Reading the mutations in a nanobody against a transglycosylase SLT domain

The target is a transglycosylase SLT domain-containing protein from Candidatus Atribacteria bacterium RBG_16_35_8, and the sequence may cover just one domain of it. The site spans helices and neighbouring loops, where acidic side chains lie among hydrophobic ones. All structures and binding effects here are computed predictions, with no experimental measurement behind them.

Target sequence: MIFNYLQDNYPLEELPLELWEHLYPAYFEDMIREYALKYEIDPLLALAMIREESRFNAWNESVAGARGLMQIIFSTGEWIAQKLNFEDFNDEMLFSPEVNINLGCWYINYLKERFSNDLILIISGYNAGPGTTSKWLEQYDRSDLDNFVENIPYSETREHIKKVIKSYQMYKRLAQVLSKG

Starting nanobody: QVQLQESGGGLVQAGGSLRLSCAASGRTFSRLTMGWFRQAPGKEREFVAAVSRSGLIRYYADSVKGRFTISRDNAKNTVFLQMNSLKPEDTAVYYCAGSKLFAVEYTPSKYDYWGKGTQVTVSS

Computed backbone of the complex, before any changes:
Amino acid sequence: MIFNYLQDNYPLEELPLELWEHLYPAYFEDMIREYALKYEIDPLLALAMIREESRFNAWNESVAGARGLMQIIFSTGEWIAQKLNFEDFNDEMLFSPEVNINLGCWYINYLKERFSNDLILIISGYNAGPGTTSKWLEQYDRSDLDNFVENIPYSETREHIKKVIKSYQMYKRLAQVLSKG
Amino acid sequence: QVQLQESGGGLVQAGGSLRLSCAASGRTFSRLTMGWFRQAPGKEREFVAAVSRSGLIRYYADSVKGRFTISRDNAKNTVFLQMNSLKPEDTAVYYCAGSKLFAVEYTPSKYDYWGKGTQVTVSS
């Protein structure tokens, strides 16, 4: 709570590294990086998605039944597991960071290919589903992505996109700070 | 340093069963993805099965699906290959391998540690 106030009212690049690591943690970083690179997605995007989906709580479960670090519902997990030839998959495995990150990173790449690497559409597809996102594209002018986001009918999806993009930009800034160290 | 030692090989009649074990030395076994590979005379080393660090993600070569089961016991630093319904074409030297990667991998080049191998011979 105090750190959220500091984040809002203080230049973030001036914060001590320990405060950066508290606000933008990188739990499971090696595992996330490996799976992200295996499935050809940006590891910092995967970190941002995990931060916003579960705050790194591997035991998180939503009222809709989304489970684990990347908040995967069983039907989606089962579909991905079939694509991966992941035999004996069951819904309790979604609480495993190993399983959840594997499935989630594959899914981000699936969305990346479907939406031509468009970040907003990838996040929208993740949150609301790729079919729903495609339907919205038919109805709204995609040439102005800010306007597209503001016309998404689901407020949850609009806010989620904005939060993920912010976290992604903050992780990119942190990576730049660490590389200058 | 991780050292791997296979055991449980031998001669068995077609249709029989064998259980291979691979004991690992050192405290890093739980941080390794583990695999079994095999090599018949005159052939390249081929993938048989692999298991993730947690034991939850398991993959098998098509030629052994339904007949072989990979498992691991991290408390005992051991990985197992239960081989049922053995065929003469399963005859090979079987190698245990460990990888520092989290993901389960199919190619030998992705594995960092190798056992010396154990002979499995399936007679008709």

Numbering runs sequentially along each chain, without an antibody numbering scheme. At the start, the binder's CDR2 loop hydrogen-bonds to target E98 and lies against target F86, M93 and V99, while its R58 forms a salt bridge with target D88. CDR3 covers the helical stretch from target D30 to K38. Each variant is made from the running best and compared with it.

The first variant pairs F102L with Y106D, both in CDR3, and predicted affinity rises. Leucine keeps the phenylalanine's contacts with target D30, M31 and E34, including a backbone hydrogen bond to E34, so the ring seems dispensable. Binder position 106 has no steady contact before or after. Elsewhere, binder R58 gains a backbone bond to target E87 and binder Y59 reaches target Y39 and L84, while backbone bonds to target E98 and binder A103's contact with target K38 disappear. Neither mutation can be credited alone, and both enter the running best.

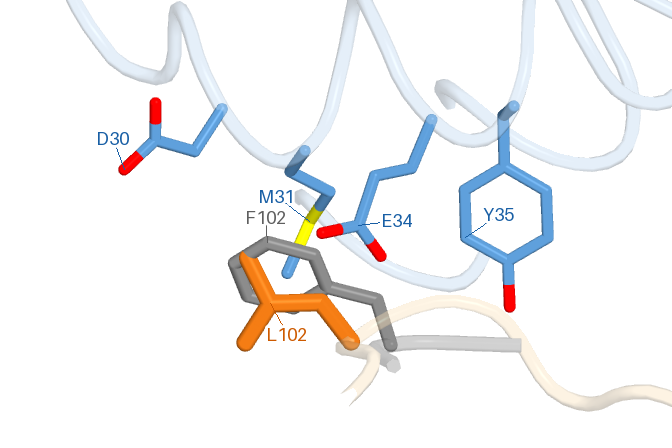
F102L beside target D30, M31, E34 and Y35, with the old side chain gray, the new one orange and target residues blue, as in all close-ups. Throughout, dashed lines are the polar contacts of just the one model drawn; the discussion ignores those that don't recur across predictions.

With L56F in CDR2, the design ranks far lower. The leucine only grazes target F86, M93, S96, E98 and V99, and with phenylalanine the binder can no longer be placed reliably. Light contact need not mean spare room, and a rigid ring may fit poorly here.

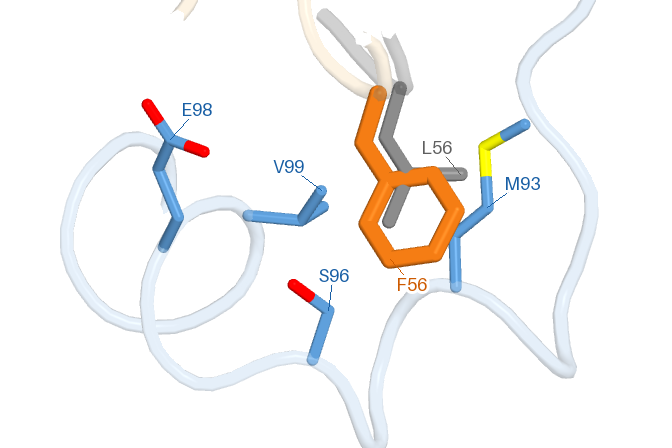
L56F near target M93, S96, E98 and V99.

Combining I57L in CDR2 with A103G in CDR3 makes predicted affinity fall sharply. The isoleucine rests against target F86, E98, V99 and N102, and the alanine against target E34 and Y35. Leucine branches differently, while glycine removes a methyl group and loosens the backbone. Either could explain why no dependable binding arrangement emerges.

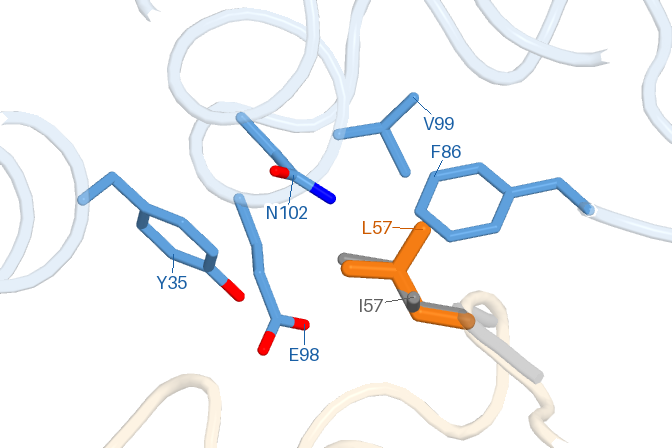
I57L with target Y35, F86, E98, V99 and N102.

Next comes Y59V in CDR2, which ranks far higher and becomes the running best. The tyrosine hydrogen-bonds to target Y39 and N102 and touches L84 and F86. Valine gives up those bonds and settles against target N85 and F86. A compact hydrophobic side chain may let the binder sit more comfortably along this loop, a gain that hydrogen bonds alone would not suggest.

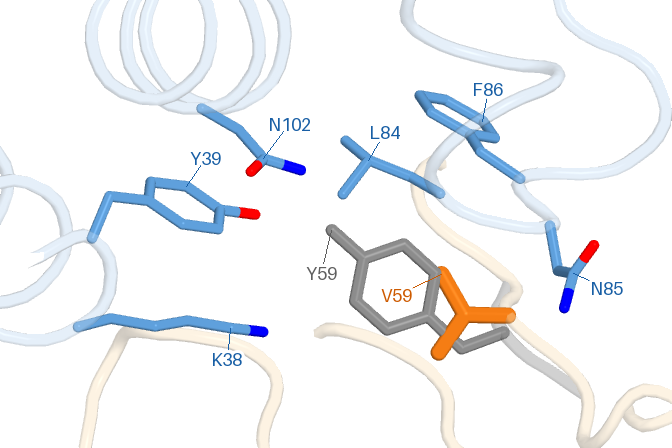
Y59V among target K38, Y39, L84, N85, F86 and N102.

S54T, also in CDR2, leaves predicted affinity about unchanged. Threonine retains the hydroxyl and the hydrogen bond to target E98, and adds some close contact with that residue. Its extra methyl group appears tolerated without helping, so the running best keeps serine.

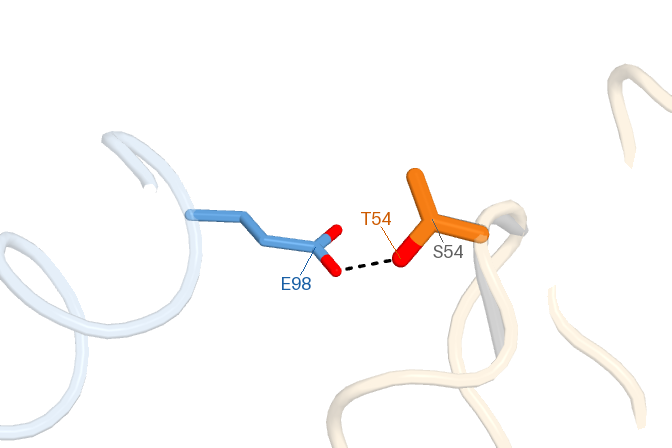
S54T next to target E98.

With S54A at the same position, predicted affinity drops steeply. Alanine lacks the hydroxyl that bonds to target E98, and the modelled complex becomes uncertain. Read alongside threonine, this suggests that the acidic side chain favors a hydrogen-bond donor here.

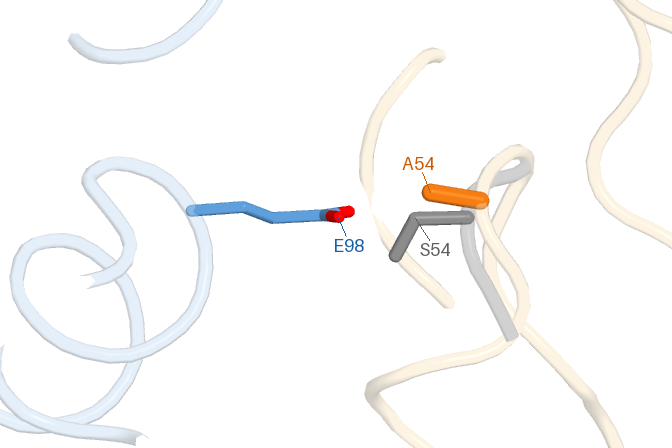
S54A beside target E98.

T33N in CDR1 ranks higher and is carried forward. Neither threonine nor asparagine touches the target steadily, and the only contact change is that binder I57 loses touch with target N102. The contacts do not explain the gain, though an indirect effect on loop shape is possible.

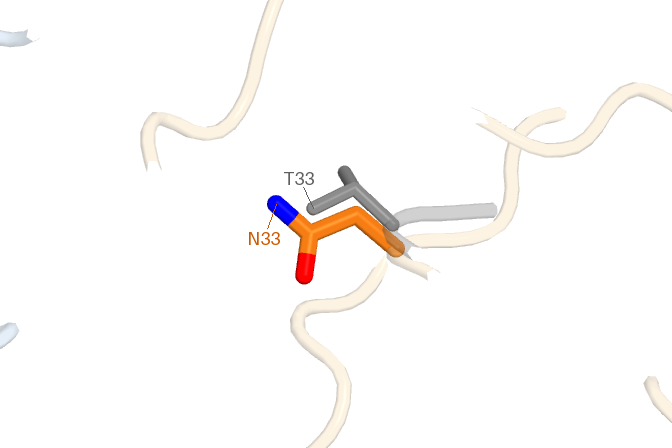
T33N, with no target residue close enough to be drawn.

Predicted affinity for V104Q, in CDR3, falls a long way. The valine hydrogen-bonds to target Y35 and K38 through its backbone. Glutamine could in principle do likewise, yet the variant has no reliable placement. The short, branched side chain may help hold the backbone where those bonds can form.

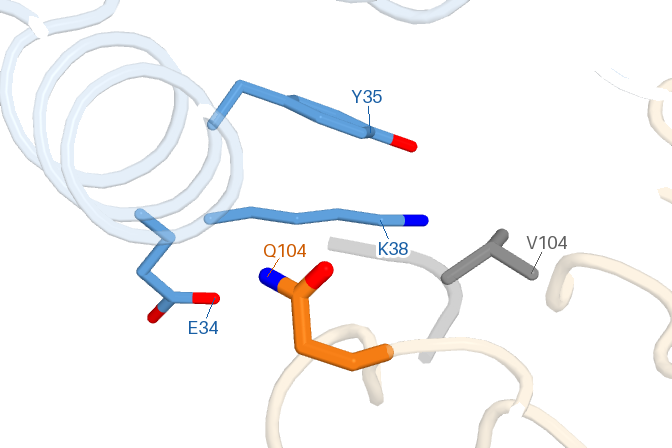
V104Q laid onto the earlier design's pose, with target E34, Y35 and K38.

A variant carrying S52N in CDR2 and V104L in CDR3 ranks far lower. The serine hydrogen-bonds to target E98, and the valine provides the backbone bonds just described. Both replacements are larger, and how the binder would sit becomes unclear. Valine may be needed for its shape, but the asparagine could equally be responsible.

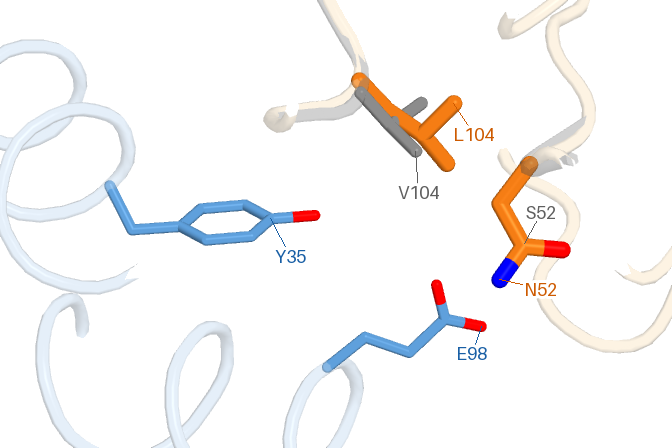
V104L and S52N laid onto the earlier design's pose, with target Y35 and E98.

S54A returns, now alongside N33, and predicted affinity falls. This time the complex can be modelled, and alanine merely brushes target E98 where serine makes a hydrogen bond. The penalty is milder than before but again points to the hydroxyl.

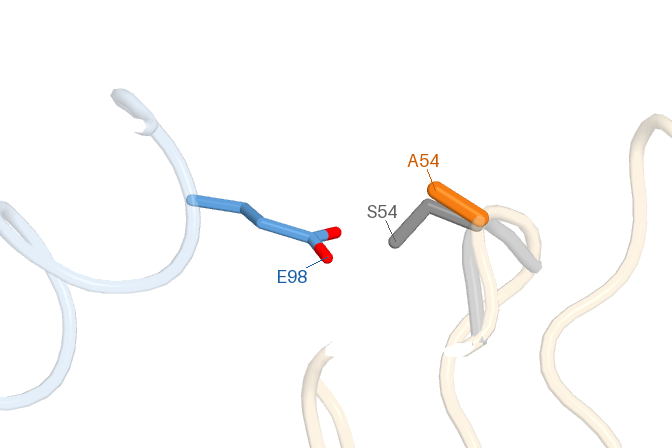
S54A and target E98.

I57R sends the design far down the ranking. Isoleucine fits against target F86, E98 and V99, whereas the arginine variant yields no trustworthy complex. Although E98 offers an opposite charge, a long, charged side chain probably suits the hydrophobic surface of F86 and V99 poorly.

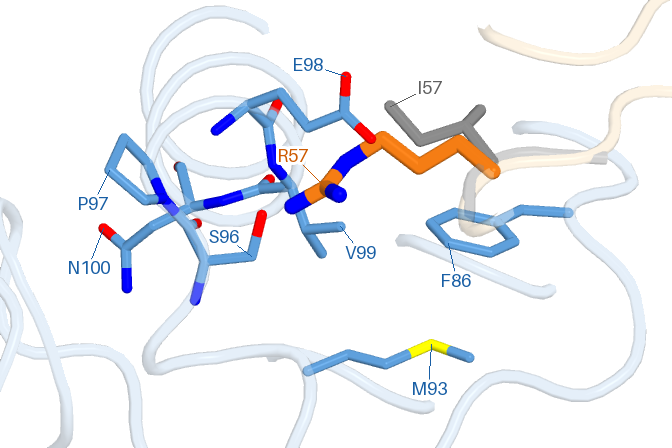
I57R laid onto the earlier design's pose, with target F86, M93, S96, P97, E98, V99 and N100.

R58F, one position along, brings a large fall in predicted affinity. The backbone bond to target E87 survives, but the salt bridge and close contact with target D88 vanish. Binder V59 also loses its hold on target N85 and F86. Arginine thus seems both to pair with the acid and to keep its neighbour seated.

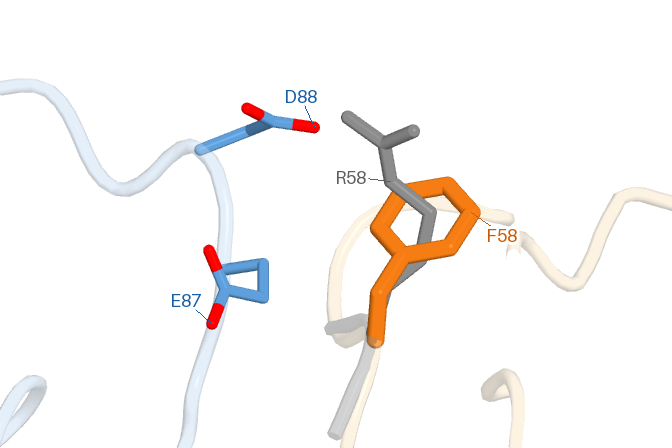
R58F facing target E87 and D88.

For L56I, the ranking is essentially unchanged. Leucine now rests on target V99, and isoleucine touches target M93 instead. The position appears to accept either similarly sized aliphatic side chain, in contrast to the larger phenylalanine. Leucine stays in the running best.

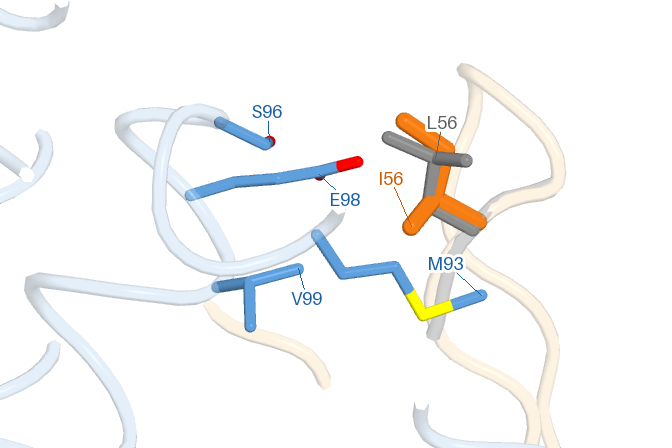
L56I near target M93, S96, E98 and V99.

When V59Y is joined by L101T in CDR3, predicted affinity falls. The restored tyrosine regains its bonds to target Y39 and N102 but loses valine's contact with target N85. The shorter threonine hardly reaches target E34, against which leucine lies, and binder E105 slips off target K38. Reversing a favorable mutation plausibly contributes, leaving threonine's own effect unresolved.

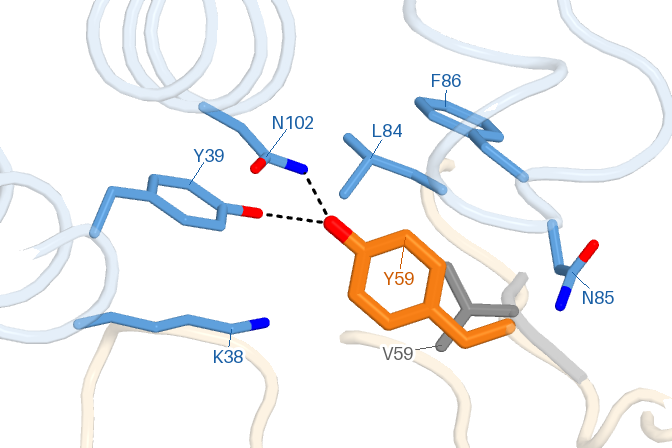
V59Y with target K38, Y39, L84, N85, F86 and N102.

V59Y together with L102S ranks far lower. Here tyrosine touches target F86 without recovering its hydrogen bonds. Serine keeps the backbone bond to target E34 and the contact with M31, but no longer covers D30 or E34. Both phenylalanine and leucine cover that stretch, so hydrophobic bulk may matter, although the two mutations cannot be separated.

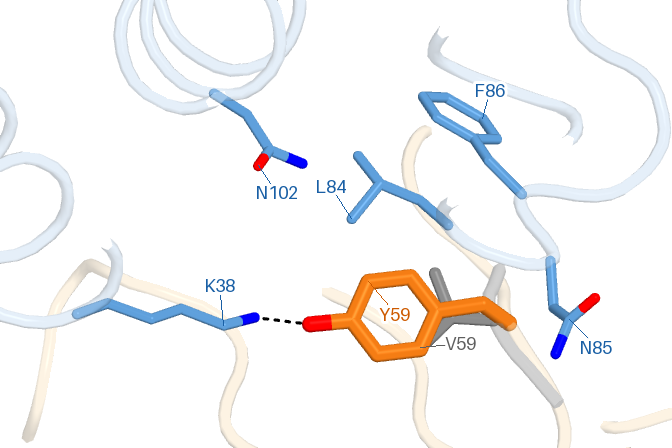
V59Y beside target K38, L84, N85, F86 and N102.

Pairing R58F with L101I lowers predicted affinity greatly. Isoleucine preserves the contact with target E34. Phenylalanine again loses target D88, and binder V59 again comes away from target N85 and F86. R58F does the same alone, so it could account for the result, and little can be concluded about isoleucine.

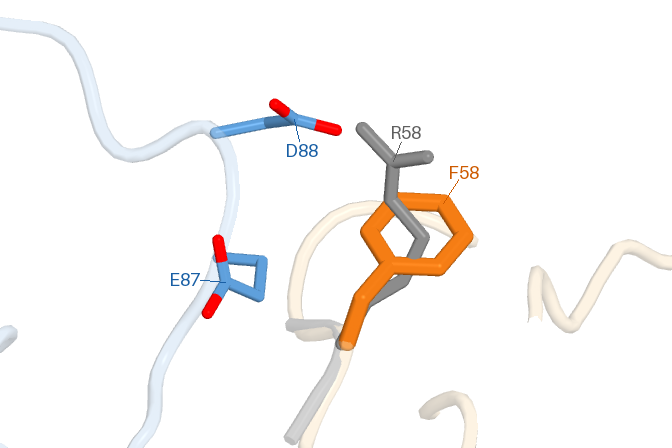
R58F next to target E87 and D88.

S54N with L56R ranks far below the running best. The mutations replace the serine bonded to target E98 and the leucine against target V99, and no convincing complex results. Asparagine can donate a hydrogen bond but has a different reach, while arginine brings charge to a hydrophobic contact. Either may be at fault.

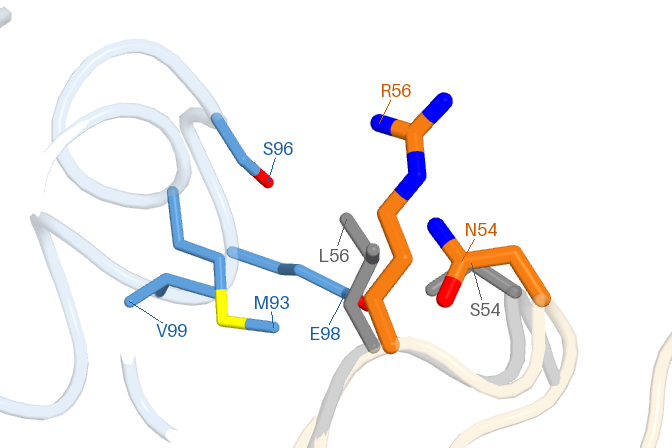
L56R and S54N laid onto the earlier design's pose, with target M93, S96, E98 and V99.

With S54T and V59Y together, predicted affinity falls. Threonine keeps the bond to target E98, and tyrosine bonds to target Y39 and N102, but both position 59 and the binder's framework residue K65 lose close contact with target N85. Since S54T alone makes little difference in an earlier background, tyrosine is the likelier cause.

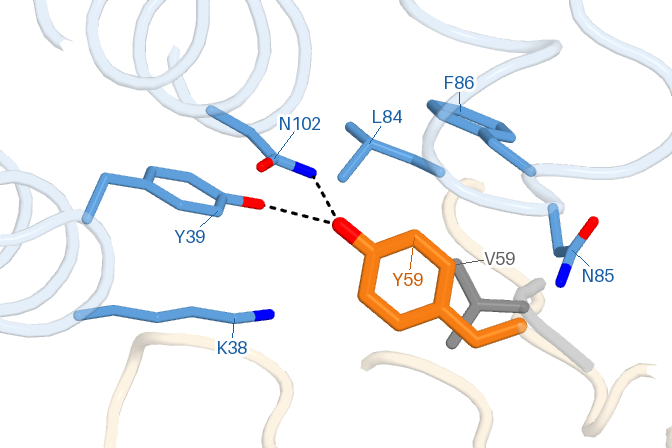
V59Y among target K38, Y39, L84, N85, F86 and N102.

The best design overall carries T33N, Y59V, F102L and Y106D. It ranks far higher than the start, and its interface is predicted with confidence.

Final nanobody: QVQLQESGGGLVQAGGSLRLSCAASGRTFSRLNMGWFRQAPGKEREFVAAVSRSGLIRVYADSVKGRFTISRDNAKNTVFLQMNSLKPEDTAVYYCAGSKLLAVEDTPSKYDYWGKGTQVTVSS

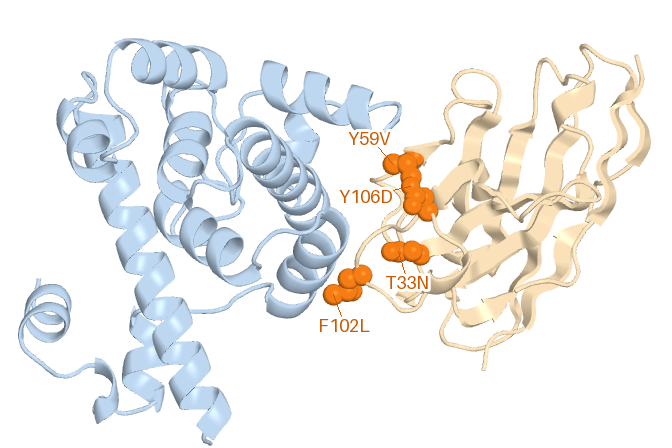
The whole final complex, with the target pale blue, the binder pale orange and side chains that differ from the start as orange spheres.

Around target E98 and V99, the predictions favor small hydroxyl donors next to aliphatic side chains. Binder S52 and S54 both bond to E98, with threonine tolerated at 54 and alanine disfavored. Position 56 accepts leucine or isoleucine but suffers with phenylalanine. Position 57 does best with isoleucine against target F86 and V99, and arginine there is best avoided.

Along the target loop from N85 to D88, the predictions favor binder R58 for its salt bridge and compact V59 against N85 and F86. Phenylalanine at 58 and tyrosine at 59 both rank lower. The binder's framework residues Y60, D62 and K65 add hydrogen bonds to target N85, though their importance is untested.

On the helix from target D30 to K38, the favored design sets binder L101, L102 and A103 against the surface, with backbone bonds from positions 102 to 104. Valine is preferred to glutamine at 104, while the case against shrinking 101, 102 or 103 rests only on paired mutations. Binder N33 is favored for reasons the contacts do not reveal, and D106 is retained without separate evidence. Overall, the predictions favor snug aliphatic side chains, hydroxyls at target E98 and a positive charge at target D88.